Interviewer: The target is an Actinomycetes heavy metal transport/detoxification protein, possibly one domain of it: MSSVSTTFTVNGMTCGHCVASVTEEISEIDGVQDVAVVLETGAVTVTSSHELDRASVEAAVTEAGYALT

The starting nanobody, numbered sequentially along its chain, is: QVQLVESGGGLVQAGGSLRLSCAASGISFILFAMGWYRQAPGKERELVAGIYIEDGEPYYADSVKGRFTISRDNAKNTVYLQMNSLKPEDTAVYYCAALVLEEIYRLYWGQGTQVTVSS

Here is the predicted structure of the unmutated complex.
């Protein structure tokens, strides 16, 4: 069993509702196993079964209403 | 650490109903949101319904609006998904998920419960 953890920076999250929206969209990406968010910095760490395409993460974050840095 | 336990899945005929429940337990956590995802064989996992703990506001995927209702029991850290007018296309493993604030926000998952809708 292997997994990859990658950290992205998401701009625009100001509250827990924002975090919920981002984690919901990211969790729909194939292979996502865990999502952890530090609201104060915007750091989103995604653990997945394979390396995620940055474009897929960017699309999910944009769908939630925010932007990758 | 947070644990999520789902129950209530099973086999039901089309047009029937099921009620899923999910209880969250653990030490030193603040529960922010809970919800349900589902994954059918060969498909991506999709959000079905969620509820924000702060105000109890529910939200639903378009495919289940009017048929499914999410509710909560704050005293028990438990959410319920009432599934009515079930269709064969609702067949999937249903996963409870919780957004939890410990030191940081983290999404926790249950082990899943099978729902099978036969025609």
């Amino acid at each position: 069993m292997s997994s990859v953890s990658t950290t992205f920076t998401v701009n625009g999250m100001t509250c827990g509702h924002c975090v919920a929206s981002v984690t919901e969209e990211i969790s729909e990406i194939d292979g996502v196993q865990d999502v952890a968010v530090v609201l104060e910095t915007g750091a989103v760490t995604v653990t997945s079964s394979h390396e995620l395409d940055r474009a897929s993460v960017e699309a999910a974050v944009t769908e939630a209403g925010y932007a990758l840095t | 650490q947070v644990q999520l336990v789902e129950s209530g899945g099973g086999l039901v005929q089309a047009g029937g109903s099921l009620r899923l429940s999910c209880a969250a337990s653990g030490i030193s956590f603040i529960l922010f949101a809970m919800g349900w995802y589902r994954q059918a064989p060969g498909k991506e996992r999709e959000l079905v319904a969620g509820i924000y703990i702060e105000d109890g506001e529910p939200y639903y995927a378009d495919s289940v609006k009017g048929r499914f209702t999410i509710s909560r029991d704050n005293a028990k850290n438990t959410v319920y998904l009432q599934m009515n007018s079930l269709k064969p296309e609702d067949t999937a493993v249903y996963y409870c998920a919780a957004l939890v604030l410990e030191e940081i926000y983290r999404l926790y998952w249950g082990q899943g419960t099978q729902v099978t809708v036969s025609s």

Where does it sit?

Designer: Across the target's helix running from Gly16 to Glu28 and the neighbouring strand, Gln33 to Val38. The binder's CDR3 pairs with that strand, while CDR1, CDR2 and framework residues meet the helix. All structures and outcomes here are computed predictions, with nothing measured experimentally.

Interviewer: What do Y59H in CDR2 and L107K in CDR3 do?

Designer: The predicted effect is positive, and this becomes the reference. Histidine keeps tyrosine's hydrogen bond and packing with the target's Glu24, and lysine keeps leucine's backbone pairing with Val35. The binder's Leu47 gains contact with Glu28, while its Phe32 leaves His17. Lysine may suit this acidic surface, but neither substitution is tested alone.

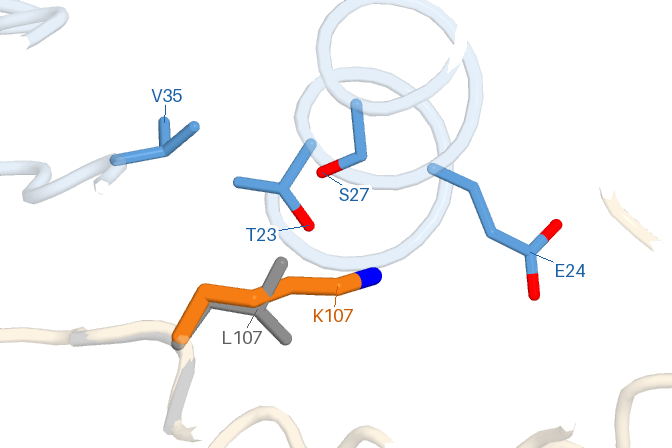
L107K near the target's Thr23, Glu24, Ser27 and Val35, with the old side chain gray, the new one orange and target residues blue. The close-ups each come from a single predicted structure, whose polar contacts are dashed; the discussion ignores those that don't recur across predictions.

Interviewer: And S28T and F29G in CDR1, with I104E in CDR3?

Designer: Predicted affinity is essentially unchanged, so the reference stays. Positions 28 and 29 make no lasting target contact either way. Glu104 rests on the target's Ala36 where isoleucine rests on Val38, and the binder's Leu47 loses its packing against Glu28.

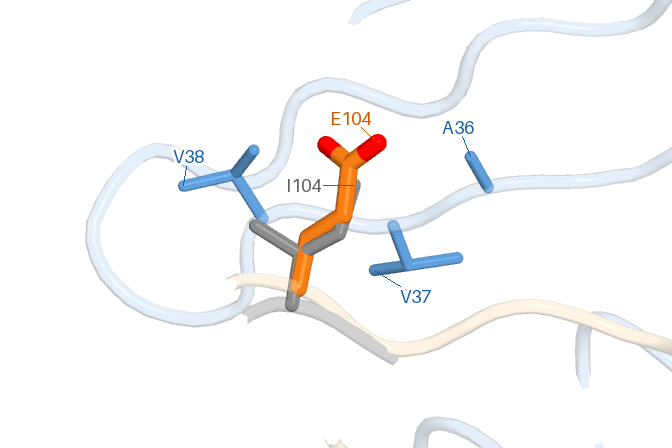
I104E beside the target's Ala36, Val37 and Val38.

Interviewer: What about F32Y, Y52W and Y105T, one in each CDR?

Designer: That is a far poorer predicted binder, with no reliable placement. In the reference, Phe32 touches the target's Gly16, Tyr52 meets Ala20 and hydrogen-bonds to Glu24, and Tyr105 covers Gly16, Val19, Val37 and Leu39. Threonine is probably too small for that nonpolar patch, though the enlarged rings could also contribute.

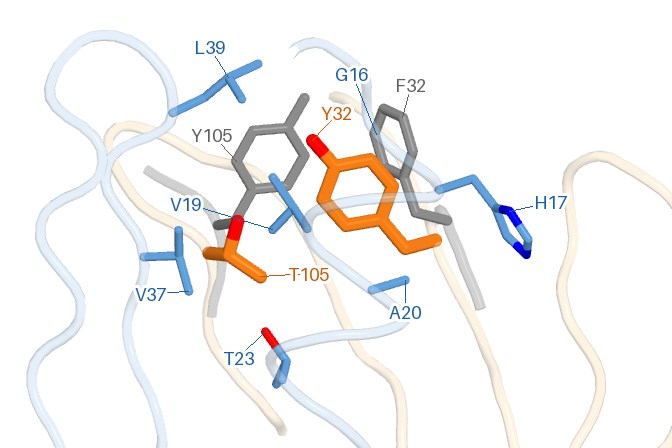
Y105T and F32Y with the target's Gly16, His17, Val19, Ala20, Thr23, Val37 and Leu39.

Interviewer: Suppose CDR2 takes G50S and Y52R.

Designer: Predicted affinity is much lower, and the binding arrangement becomes uncertain. Gly50 only grazes the target's Glu24. Arginine could in principle pair with that glutamate, but may lack the flat surface tyrosine offers Ala20.

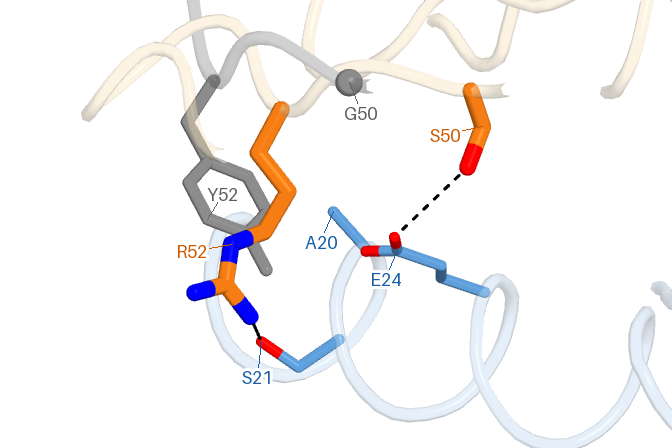
Y52R and G50S near the target's Ala20, Ser21 and Glu24.

Interviewer: How do Y52F, Y105A and K107R fare?

Designer: The variant is predicted to bind more weakly. Phe52 lies against the target's His17 and Ala20 but lacks the hydroxyl that bonds to Glu24. Ala105 keeps the backbone bond to Val37 while losing tyrosine's packing. Arg107 trades its pairing with Val35 for contacts with Thr23 and Ser27, and the binder's Tyr37 and Arg45 let go of Ser27. The new contacts apparently cannot repay the losses.

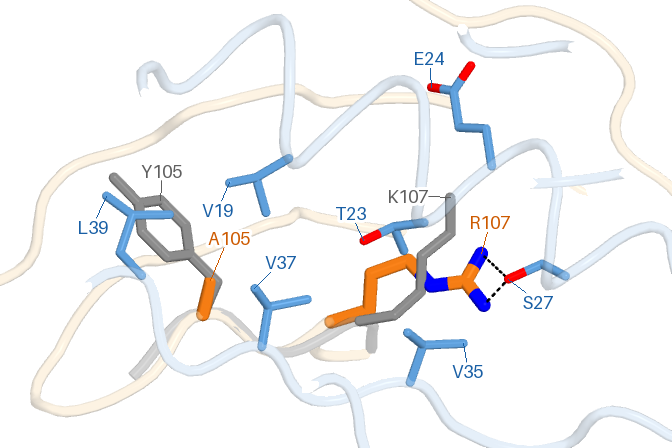
Y105A and K107R with the target's Val19, Thr23, Glu24, Ser27, Val35, Val37 and Leu39.

Interviewer: This round has Y52T, E54D and R106Q.

Designer: The predicted effect is strongly negative, leaving no dependable model of the complex. CDR2's Glu54 only brushes the target's His17. The likelier costs are losing the ring at 52 and the salt bridge from CDR3's Arg106 to the target's Asp34, which neutral glutamine cannot form.

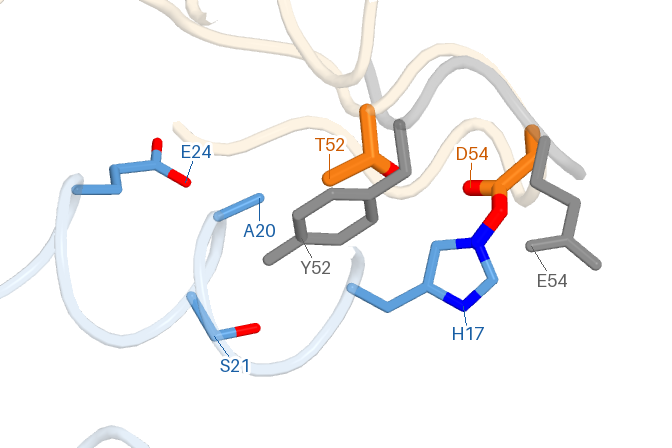
Y52T and E54D near the target's His17, Ala20, Ser21 and Glu24.

Interviewer: What happens with Y52G and E54Q?

Designer: The design is predicted to bind far worse and has no convincing position on the target. Glycine removes the whole side chain that meets Ala20 and Glu24. Since Glu54 is peripheral, I suspect the missing tyrosine matters more.

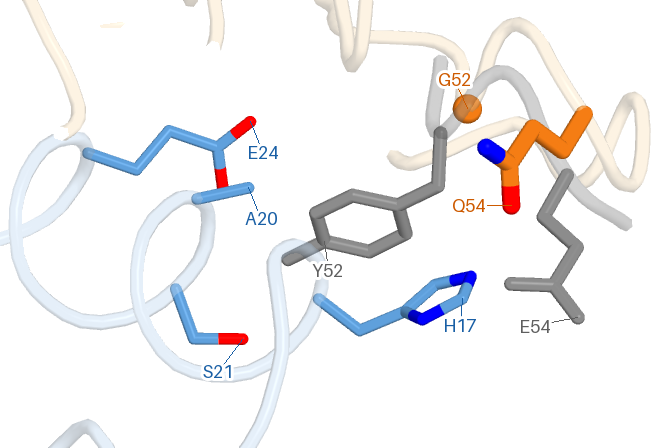
Y52G and E54Q, laid onto the reference pose, with the target's His17, Ala20, Ser21 and Glu24.

Interviewer: And A33V in CDR1, with Y52H and R106L?

Designer: Predicted affinity drops sharply, and the placement is unreliable. Ala33 just reaches the target's Ala20. Histidine at 52 is aromatic but shorter and more polar than tyrosine, and leucine at 106 offers Asp34 no charge. Either loss could be responsible.

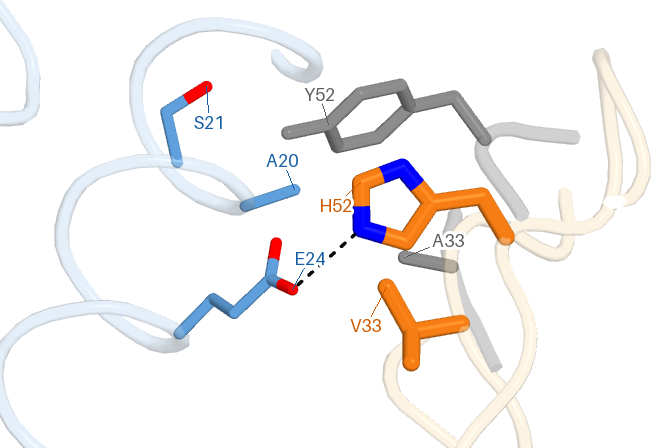
Y52H and A33V beside the target's Ala20, Ser21 and Glu24.

Interviewer: What comes of G50N, I104W and K107Y?

Designer: A much poorer predicted binder, without a trustworthy pose. Every side chain grows: at 50 near the target's Glu24, at 104 against Val38, and at 107, whose backbone pairs with Val35. Crowding is plausible, though I cannot say where.

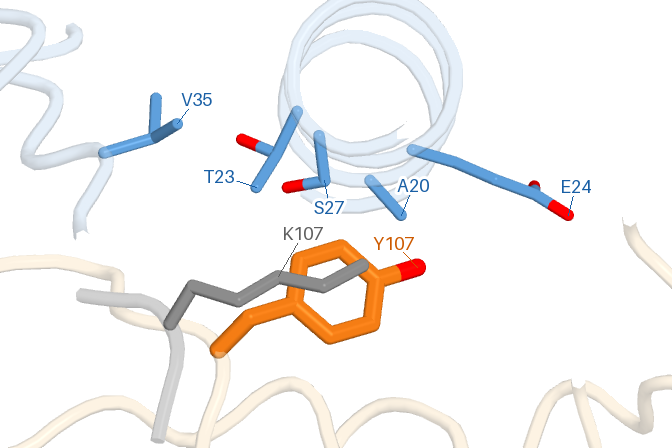
K107Y with the target's Ala20, Thr23, Glu24, Ser27 and Val35.

Interviewer: Take A33H, G50P and E54S.

Designer: This is predicted to bind worse. His33 reaches further than alanine, touching the target's Ala20 and hydrogen-bonding to Glu24. Pro50 still only skims Glu24, and Ser54 loses the faint contact with His17. Meanwhile the binder's His59 loses Glu24 and its Arg45 loses Ser27. The new histidine may simply displace an existing partner.

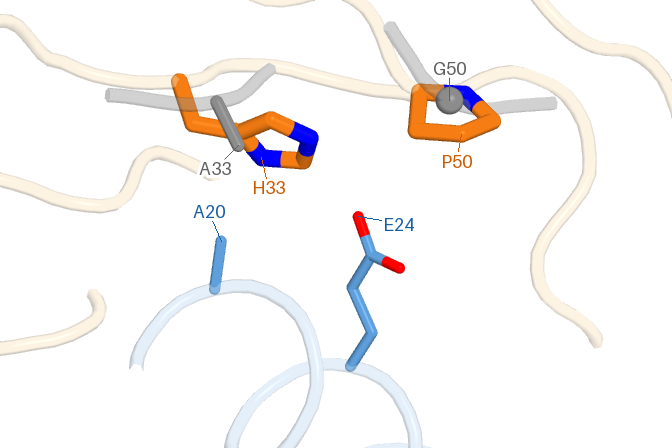
A33H and G50P beside the target's Ala20 and Glu24.

Interviewer: What about H59Y, V100I and K107R?

Designer: The predicted effect is negative and large, with no settled arrangement. The reference has His59 on the target's Glu24, Lys107 paired with Val35, and CDR3's Val100 making no regular contact. Tyr59 reaches Glu24 in the starting design, so suspicion falls on arginine, which accompanies lost strand pairing in round five. That is only an inference.

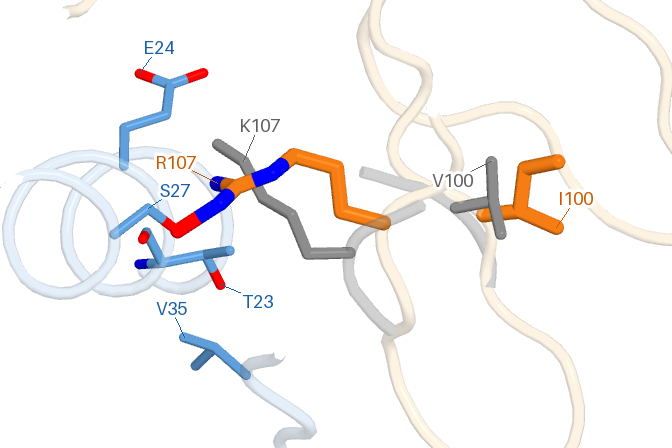
K107R and V100I with the target's Thr23, Glu24, Ser27 and Val35.

Interviewer: How does CDR3 respond to L99T, I104V and R106S?

Designer: The nanobody is predicted to bind far more weakly, and its position is unclear. Leu99 normally covers the target's Val19 and Ala20, Ile104 touches Val38, and Arg106 pairs with Asp34. The shorter replacements probably give up nonpolar contact along with the salt bridge.

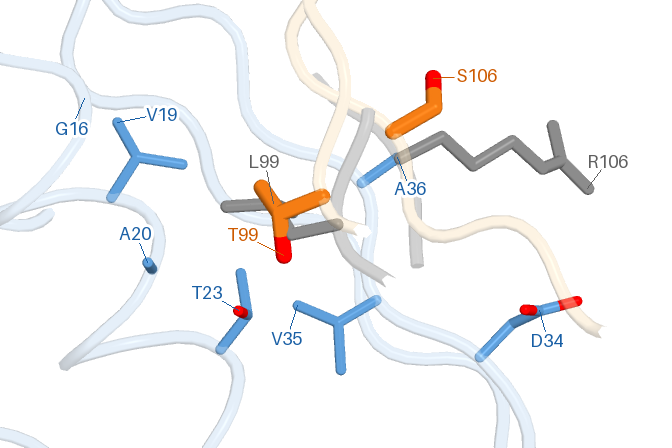
L99T and R106S with the target's Gly16, Val19, Ala20, Thr23, Asp34, Val35 and Ala36.

Interviewer: And L99I, I104Q and R106E at those same positions?

Designer: Predicted affinity is again far lower, with no credible pose. Isoleucine stays nonpolar but branches differently, which may fit the target's Val19 and Ala20 less well, and glutamine brings a polar tip near Val38. The clearest suspect is Glu106, which would repel Asp34.

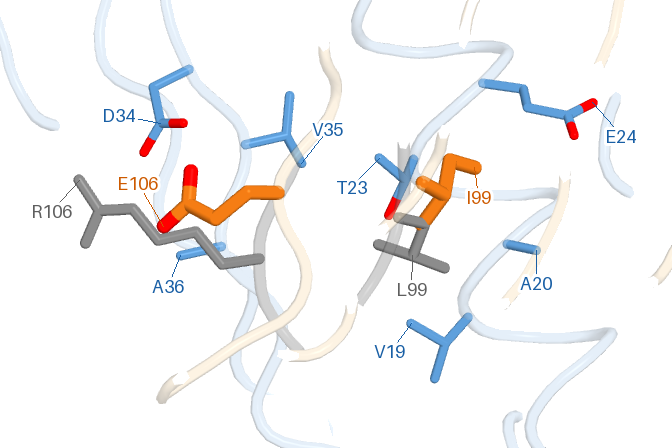
L99I and R106E with the target's Val19, Ala20, Thr23, Glu24, Asp34, Val35 and Ala36.

Interviewer: Now S28T and I104E come with P58A in CDR2.

Designer: This is predicted to bind more tightly and becomes the reference. Glu104 keeps isoleucine's contact with the target's Val38, presumably through the carbon stretch of its side chain. The binder's Phe32 regains His17 and its Arg106 adds contact with Ala36, though Leu47 loses its packing on Glu28. Neither 28 nor 58 steadily touches the target. Round two differs only in having F29G instead of P58A, so removing the proline may help indirectly.

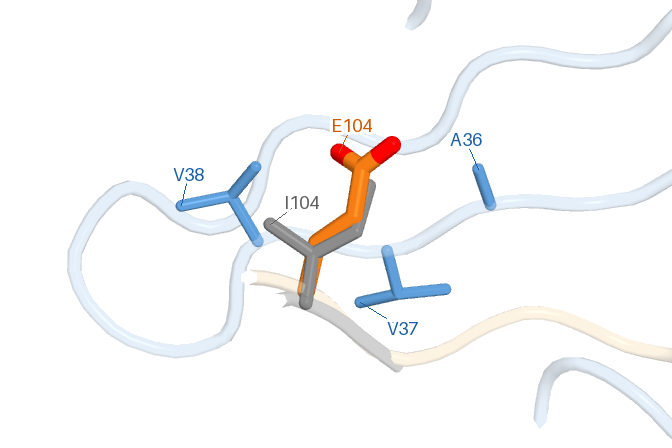
I104E with the target's Ala36, Val37 and Val38.

Interviewer: What do F29G, D55S and V100I do on that background?

Designer: They give a better predicted binder, which takes over as the reference. CDR2's Asp55 grazes the target's His17, whereas serine makes no lasting contact, and positions 29 and 100 have none before or after. The contacts do not explain the gain, although shedding a negative charge might suit an acidic target.

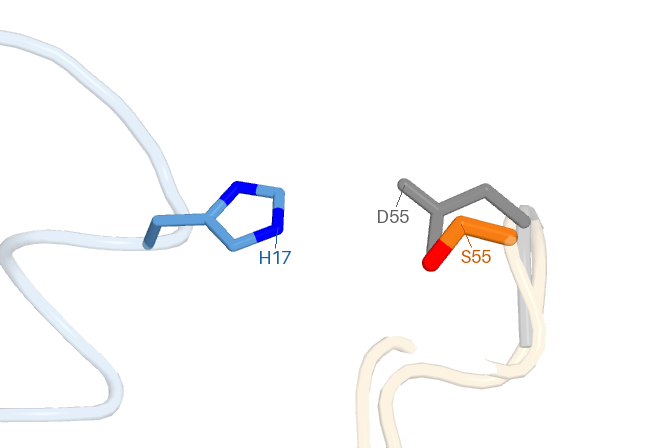
D55S near the target's His17.

Interviewer: What follows from E104D and R106T?

Designer: A strongly negative predicted effect, and no reliable complex. Aspartate has less reach than glutamate toward the target's Val38. Threonine cannot reproduce arginine's salt bridge to Asp34 and may also miss Ala36.

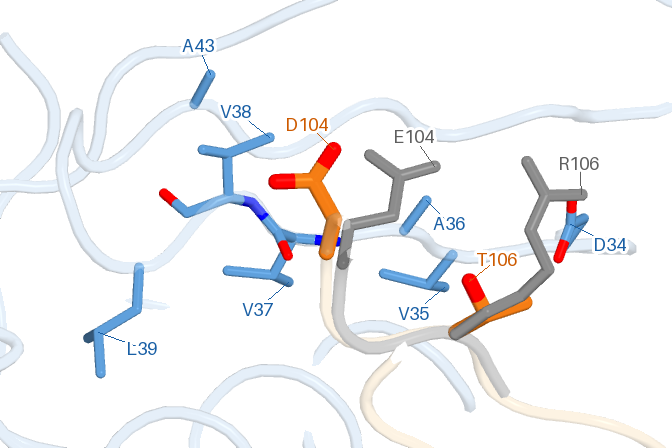
E104D and R106T, laid onto the reference pose, with the target's Asp34 to Leu39 and Ala43.

Interviewer: And F32D, Y52G and K107I?

Designer: The variant is predicted to bind much worse, with its placement in doubt. It removes Phe32's ring from the target's Gly16 and His17, and Tyr52's from His17 and Ala20. Isoleucine could still pair with Val35 through its backbone, but lacks lysine's charge. Stripping both rings from the helix seems the likeliest cause.

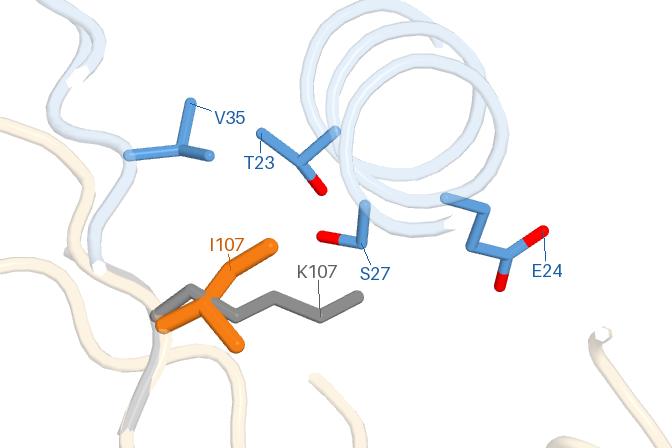
K107I, laid onto the reference pose, with the target's Thr23, Glu24, Ser27 and Val35.

Interviewer: Which design comes out best overall?

Designer: The one from round fifteen, carrying S28T, F29G, D55S, P58A, Y59H, V100I, I104E and L107K. It is predicted to bind far better than the start, with moderate confidence in the modelled interface.

Its sequence is: QVQLVESGGGLVQAGGSLRLSCAASGITGILFAMGWYRQAPGKERELVAGIYIESGEAHYADSVKGRFTISRDNAKNTVYLQMNSLKPEDTAVYYCAALILEEEYRKYWGQGTQVTVSS

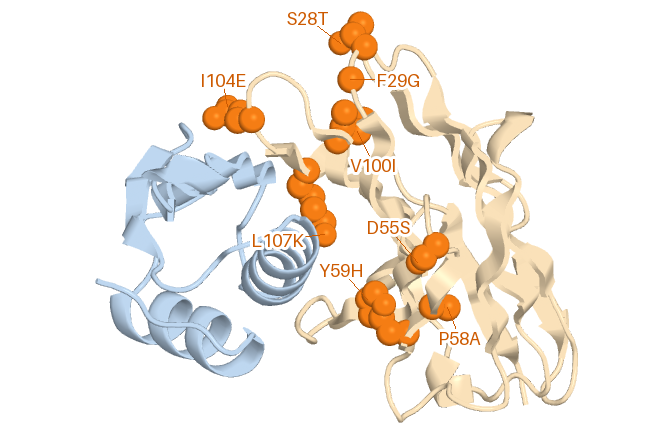
The final complex, with the target pale blue, the binder pale orange and side chains that differ from the start as orange spheres.

Interviewer: So what does this target want from a binder?

Designer: The predictions favor nonpolar cover on its helix and backbone pairing along its strand. The binder's Phe32, Tyr52 and Leu99 cover the target's Gly16, His17, Val19 and Ala20, while Tyr105 spans Gly16, Val19 and Leu39. The backbones of Tyr105 and Lys107 pair with Val37 and Val35, and position 104 accepts isoleucine or glutamate against Val38. Arg106 supplies a positive charge for Asp34, and His59 a hydrogen bond for Glu24. The framework's Tyr37, Arg45, Leu47 and Trp109 hold the region around the target's Ser27.

The predictions disfavor replacing Tyr52, Leu99, Tyr105 or Arg106, enlarging Gly50, or putting bulkier residues at 107. Because substitutions always come in groups, these are patterns rather than individual verdicts. The predicted gains come from keeping that core while adjusting the residues around it.